Reshaping a minibinder for Citrus ribosomal protein L9

An isoleucine on a target helix, ringed by the binder's hydrophobic side chains, marked this site on the chloroplastic 50S ribosomal protein L9 of Citrus. The binder was a helical minibinder of 74 residues. All structures and binding changes described here were computed, and none was measured.

Target sequence: MSREFEKAARRLENARLVLRRFPNIEKLRSRESKDDPIELCSPVTKEELVAKVASQLSISIEPEYLHLPSPLSAFGEYEVPMRLSKTIPLPEGKVQWTFNVKVHGK

Starting binder: RREEWLRAARRAYVSRRGGSESARETFDEVEEAARNGDFARALDLLEDEEDEEVLSKILRYLLGDDFDREEIFA

In silico complex, binder last:
């Protein structure tokens, strides 16, 4: 189990989940600056990330393994920390395992 | 001017679906929602659409001058 979990974590670390979401039209039209992030029509929850990982990458993980204190609410690229056992070696040069997510428009 | 984008989106959406009656009915609802300012409803009706050209046309309609293809799709 630990070895299978480590394999899944390595695959996830090396993969990039891409989600396509509609922007919030009203908020995009009322942005004060193009430097402000584009808010999503609806935020991306931890549970949705787990579901997308399963469907797009064929990797089954429990939501508790992802450190996502609040849903993703804007377009962008995110490195989501993973809560893994200390016995699983970290990737070279890293202080934690991460899961990469890109959210862009649809 | 802005209506041209909505008409183009309709043509593309319906054409991709073979001109089906259900496609026409769905886009009637999209148009009604969009024109009434119910943008969330209009986009919810299009949740299954993945064609960037259809989506860019409807987003140009909804956003007008605020539309930026690179910002949204890149």
């Amino acid at each position: 189990m630990s070895r299978e979990f480590e394999k899944a974590a390595r695959r996830l670390e090396n993969a990039r989940l891409v989600l396509r979401r509609f922007p919030n039209i009203e908020k995009l039209r009322s942005r004060e600056s193009k430097d402000d992030p584009i808010e999503l029509c609806s935020p991306v929850t931890k549970e949705e990330l787990v579901a997308k990982v399963a469907s797009q990458l064929s990797i089954s993980i429990e939501p508790e393994y992802l450190h996502l204190p609040s849903p993703l609410s804007a377009f962008g690229e995110y490195e989501v920390p993973m809560r893994l056992s200390k016995t699983i070696p970290l990737p070279e040069g890293k202080v934690q395992w991460t899961f990469n997510v890109k959210v862009h428009g649809k | 001017r802005r209506e041209e984008w909505l008409r183009a989106a309709r043509r593309a959406y319906v054409s991709r679906r073979g001109g089906s009656e259900s496609a026409r009915e769905t886009f009637d609802e999209v148009e009604e929602a969009a024109r009434n300012g119910d943008f969330a409803r209009a986009l919810d009706l299009l949740e299954d659409e993945e064609d960037e050209e259809v989506l860019s046309k409807i987003l140009r309609y909804l956003l007008g001058d605020d539309f930026d293809r690179e910002e949204i799709f890149a």

That isoleucine, I25, lay against binder F39, L43, L62 and L63. Binder D68 and E71 formed salt bridges with target K34 and R31, respectively, and the backbone of the binder's last residues hydrogen-bonded to the target's final strand. Each round began from the best design so far.

1. The replacements were R2->F and L59->Y. Binder R2, in helix 1, had sat near the like charge of target R29, and L59, in helix 4, had touched target P23. The pair was predicted to boost binding and was kept. F2 made no lasting contact, while Y59 reached target P23, I25 and K106 and hydrogen-bonded to the K106 backbone. The new hydroxyl, relief from charge repulsion, or both may have helped.

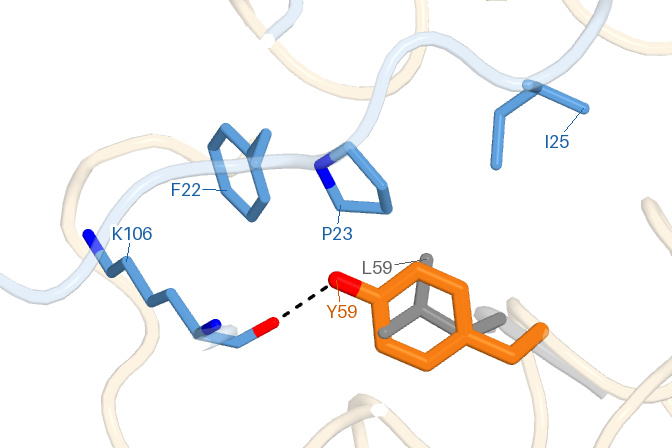
L59->Y beside target F22, P23, I25 and K106, with the old side chain gray, the new one orange and target residues blue. Here and below, any dashes link polar atoms that lie close in one sampled model; the text counts only contacts that most of the models share.

2. This round combined F39->Y, E50->D, F67->Y and I72->F. F39, in helix 3, had rested on target I25, E26 and R29. In the loops, E50 had grazed target R20 and K106, and F67 had no stable partner. I72, in helix 5, had touched target P23 and G105. Computed binding went up, and all four were carried forward. Y39 added hydrogen bonds to target E26 and R29, the D50 backbone bonded to target R20, and Y67 stayed unengaged. F72 kept a backbone bond to target G105 and spread across P23, L28, I38 and F75. Fuller coverage of that hydrophobic patch plausibly helped, though no replacement was tested alone.

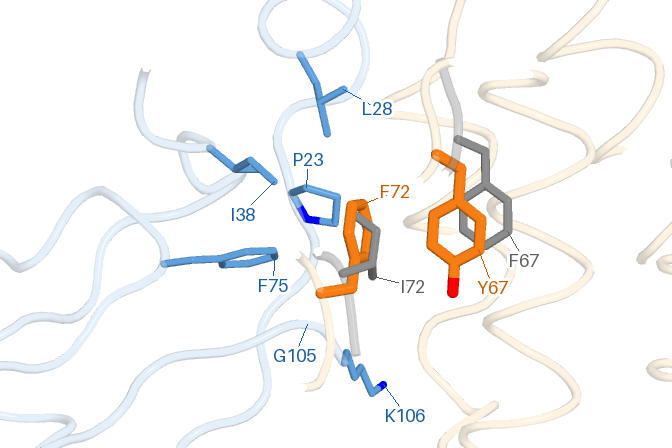
I72->F and F67->Y with target P23, L28, I38, F75 and G105.

3. Next came L43->W and E49->K. L43, in helix 3, had nestled against target F22 and I25, while loop residue E49 had brushed target K106. The variant ranked far lower and was dropped. It could not be placed reliably on the target, so its contacts were unknown, but tryptophan may have been too bulky for the leucine's space.

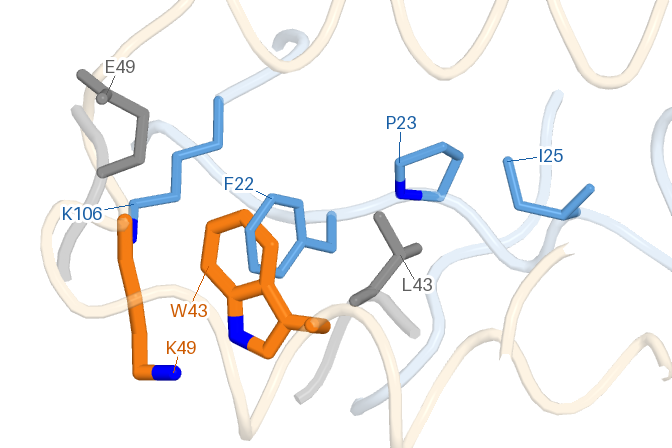
L43->W and E49->K, overlaid on the earlier pose, with target F22, P23, I25 and K106.

4. Y39->R, D50->S, L63->Y and F73->Y were made together. Y39 had engaged target I25, E26 and R29, and D50 target R20. L63, in helix 4, had lain against target I25, L28 and R29, and F73, in helix 5, against G105 and K106. Computed binding fell sharply, and the set was discarded. The binder shifted: R39 touched only target E26, S50 hardly reached R20, Y63 bonded to E26, and Y73 bonded to the K106 backbone. Disturbed packing around the target helix probably outweighed the new bonds.

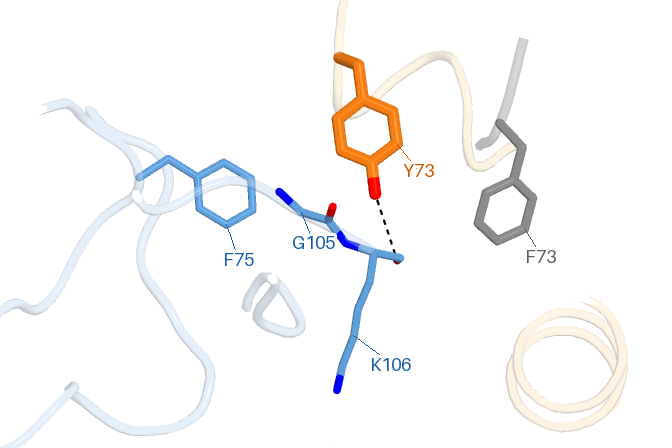
F73->Y, with the two designs overlaid, near target F75, G105 and K106.

5. This round tried E47->H, L62->Y, L63->R and F72->Y. The backbones of E47, in a loop, and L62, in helix 4, had bonded to target K106 and R29, respectively. L63 had leaned on the target helix, and F72 had covered the hydrophobic patch. The combination was predicted to diminish binding greatly and was rejected. No dependable arrangement emerged, perhaps because polar groups had entered hydrophobic contacts, though the cause could not be singled out.

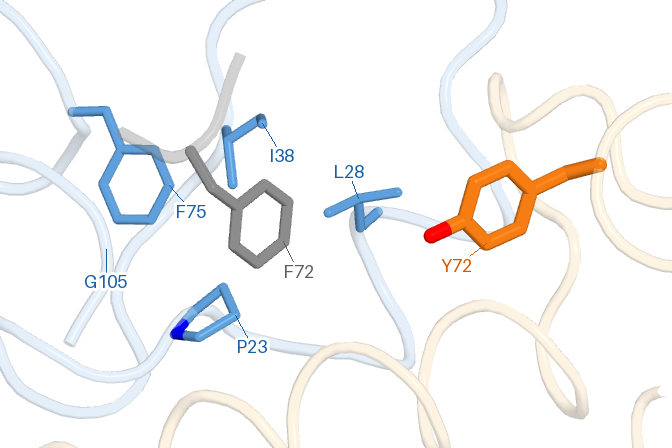
F72->Y, overlaid on the earlier pose, among target P23, L28, I38 and F75.

6. L63->R was then made alone, replacing the leucine that touched target I25, L28 and R29. It ranked far lower, so leucine stayed. The model found no convincing placement. Arginine likely brought an unwelcome charge between hydrophobic side chains and close to the positive R29, which could by itself account for round 5.

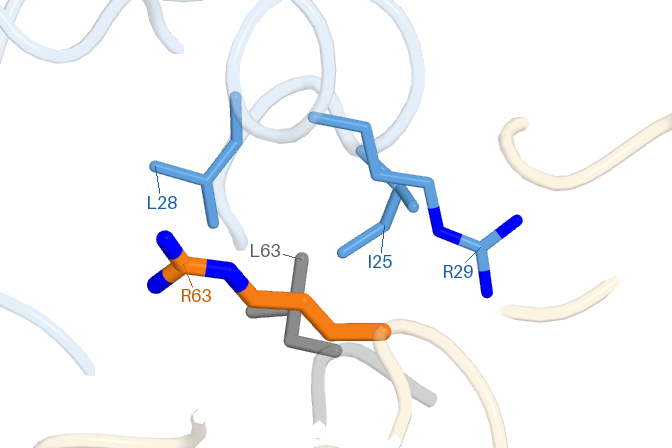
L63->R beside target I25, L28 and R29.

7. E71->R and F73->Q both altered helix 5. E71 had paired with target R31 and touched I38, while F73 had covered target G105 and K106. Computed binding went down steeply, and neither was kept. R71 bonded to the backbone of target K34 and D36 but faced the like charge of R31, and Q73 only skimmed target H104. Binder D68 also lost its salt bridge. Charge reversal and lost aromatic packing were both plausible causes.

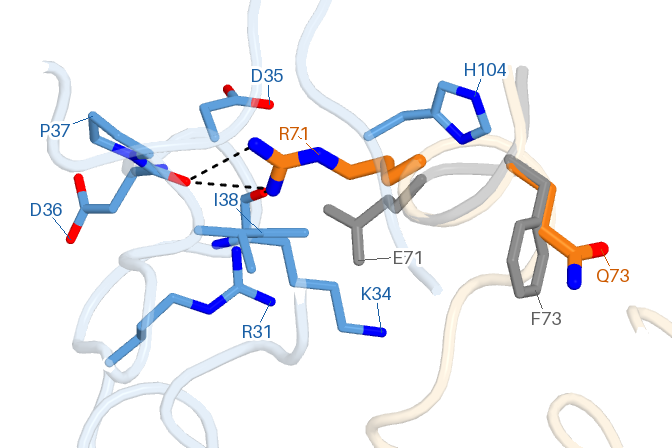
E71->R and F73->Q with target R31, K34, D36, I38 and H104.

8. The replacements were D50->N, E71->Q, F72->W and F73->W. The old residues had supplied, in order, the bond to target R20, the salt bridge to R31, the cover for the hydrophobic patch, and contact with G105 and K106. The variant ranked much lower and was set aside. N50 bonded to target K106 and Q71 to the K34 backbone. Both tryptophans still packed, but the R31 salt bridge and the backbone bonds to R20 and G105 were gone, suggesting that larger rings could not compensate.

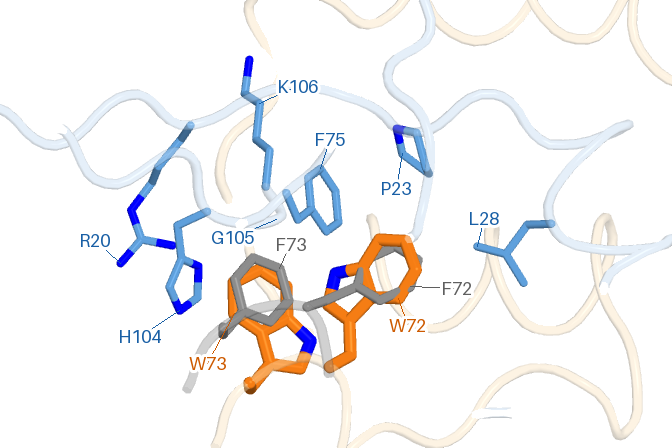
F72->W and F73->W with target P23, L28, F75, G105 and K106.

9. F73->Y was tried alone, adding a hydroxyl to the ring that lay on target G105 and K106. Computed binding went up, making this the best design so far. Y73 preserved the packing and hydrogen-bonded to the K106 backbone, while binder F72 gained contact with G105. The hydroxyl probably supplied a bond at little cost in fit. The loss in round 4 therefore likely involved that round's other replacements.

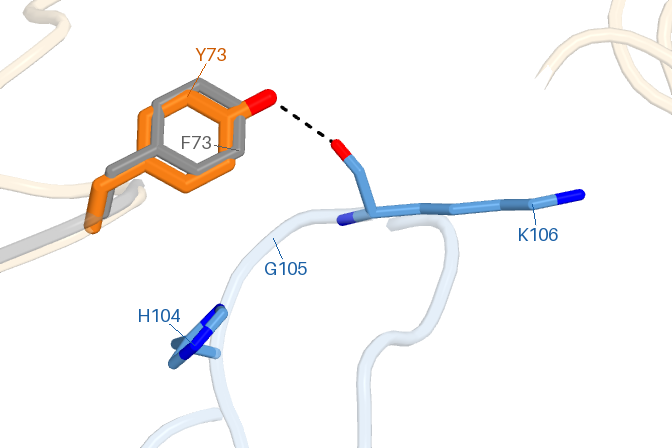
F73->Y beside target H104, G105 and K106.

10. Y39->H was paired with L62->K. Y39 had covered target I25, E26 and R29, and both it and the L62 backbone had bonded to R29. The pair was predicted to diminish binding severely and was dropped. The binder's position became uncertain. Histidine may have covered too little of the helix, or lysine may have repelled R29.

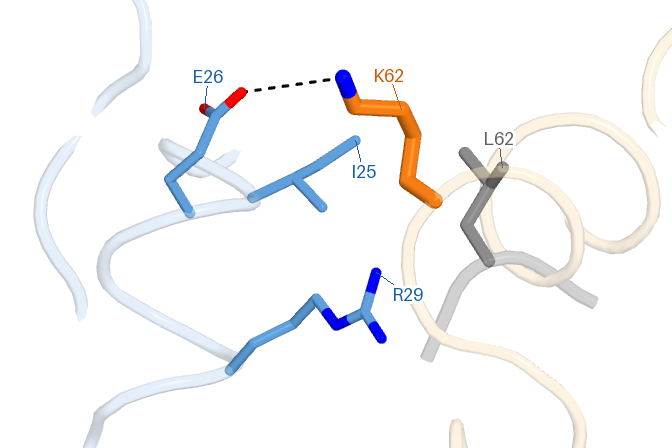
L62->K near target I25, E26 and R29.

11. L62->E put a negative side chain on the residue whose backbone had bonded to target R29. This variant ranked far lower and was not kept. It had no reliable pose, and a backbone contact did not explain the loss. The leucine may have supported the binder's own fold or sheltered target I25, which it had touched at the start.

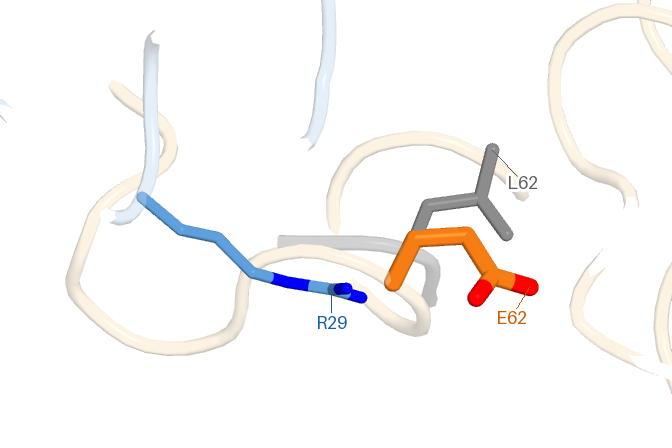
L62->E beside target R29.

12. F72->N and Y73->W changed the neighboring rings that had covered the target's hydrophobic patch and bonded to its G105 and K106. Computed binding dropped heavily, so both were discarded. The binder moved, leaving N72 without a steady partner and W73 on another target surface that included R16, E77 and K102. Small, polar asparagine probably could not anchor the patch, though tryptophan may have contributed.

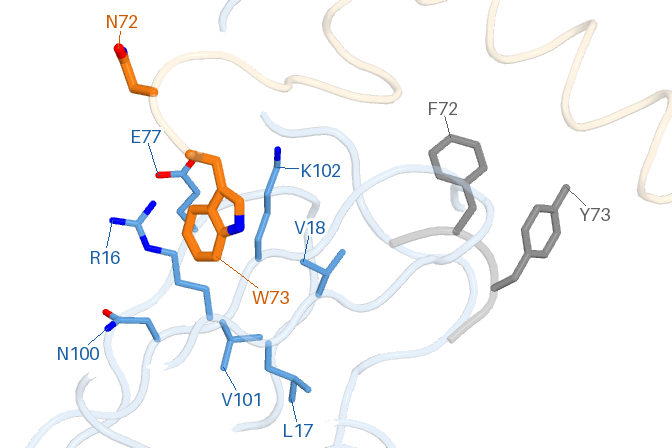
Y73->W and F72->N, with the two designs overlaid, near target R16, E77, N100, V101 and K102.

13. This round brought D50->K, Y59->I, L63->S and Y73->Q. D50 had bonded to target R20, Y59 had touched F22 and P23, L63 had met the target helix, and both tyrosines had bonded to the K106 backbone. The set ranked much lower and was rejected. No trustworthy complex was modelled, plausibly because two rings, their hydroxyls and a hydrophobic leucine vanished at once.

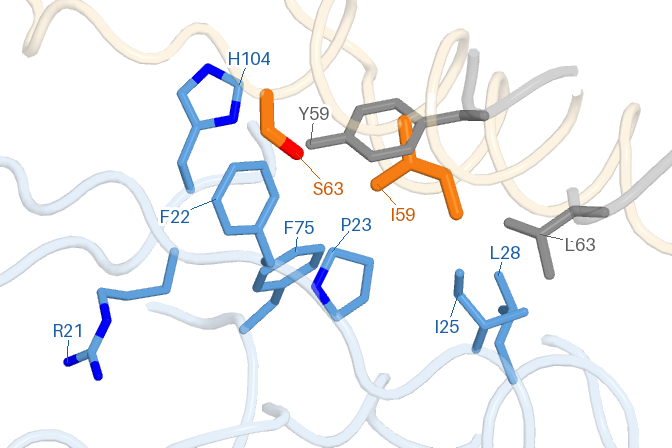
Y59->I and L63->S with target F22, P23, I25 and L28.

14. D38->E, L46->V, Y59->W and F72->N followed. Loop residue D38 had no regular partner, and L46, in helix 3, had grazed target F22. Y59 had engaged target F22, P23 and K106, and F72 the hydrophobic patch. Predicted binding was greatly diminished, and none was retained. The pose was unresolved. Suspicion again fell on N72, although W59 also lacked the tyrosine's hydroxyl.

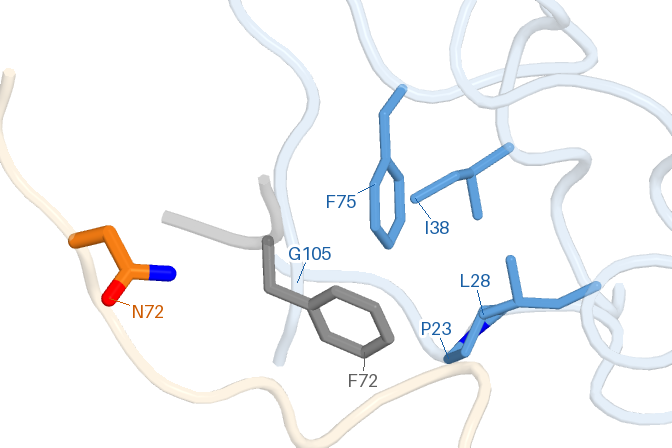
F72->N, overlaid on the earlier pose, among target P23, L28, I38 and F75.

15. A40->L accompanied E47->F. A40, in helix 3, had made no consistent contact, and the E47 backbone had bonded to target K106. Computed binding was essentially unchanged, so the best design so far stood. L40 touched target C41, and F47 kept the bond, presumably because a backbone contact depended little on this side chain.

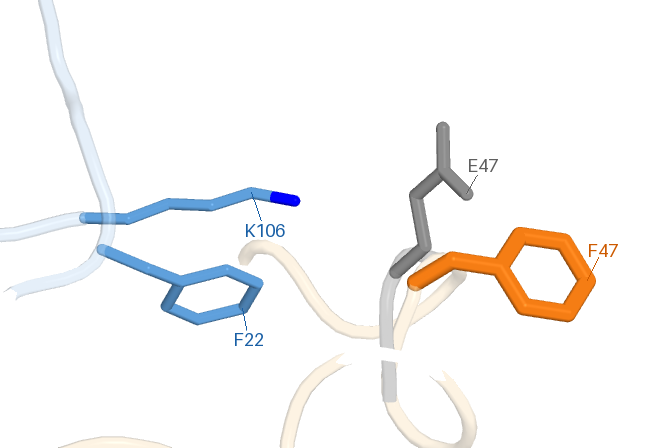
E47->F near target F22 and K106.

16. The replacements were E47->L, E52->L, Y59->H and A74->I. The backbones of E47 and terminal A74 had bonded to target K106 and K102, respectively. E52, in helix 4, had brushed target R20, and Y59 had engaged F22, P23 and K106. The variant ranked far lower and was dropped. Its placement was uncertain. Histidine may have lacked the tyrosine's reach, but the other replacements could not be excluded.

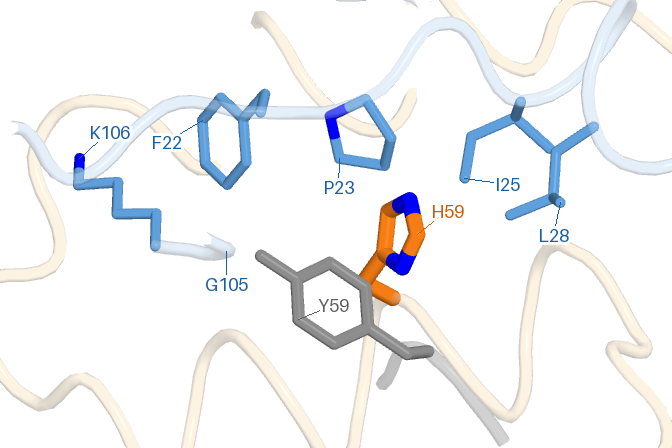
Y59->H, overlaid on the earlier pose, with target F22, P23, I25 and K106.

The best design overall came from round 9 and ranked far higher than the start, with a confidently predicted interface. It carried R2->F, F39->Y, E50->D, L59->Y, F67->Y, I72->F and F73->Y.

Final binder: RFEEWLRAARRAYVSRRGGSESARETFDEVEEAARNGDYARALDLLEDEDDEEVLSKIYRYLLGDDYDREEFYA

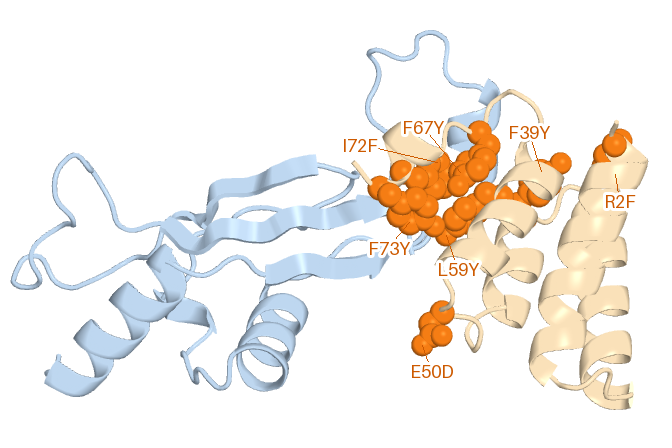
The final complex, with the target pale blue, the binder pale orange and side chains that differ from the start as orange spheres.

The predictions favored a hydrophobic center edged with tyrosines. Binder L43 and L63 flanked target I25, and F72 covered target P23, L28, I38 and F75 while bonding to the G105 backbone. Tyrosines at binder positions 39, 59 and 73 combined packing with hydrogen bonds to target R29 or the K106 backbone, although only the benefit of Y73 was isolated. Acidic D68 and E71 complemented target K34 and R31, while binder positions 40 and 47 tolerated a pair of hydrophobic replacements without gain.

The predictions most clearly disfavored exchanging leucine for arginine at binder position 63 or for glutamate at 62. Less directly, the combined replacements argued against tryptophan at 43, removing the acid at 71, a small polar residue at 72, and giving up the interface tyrosines.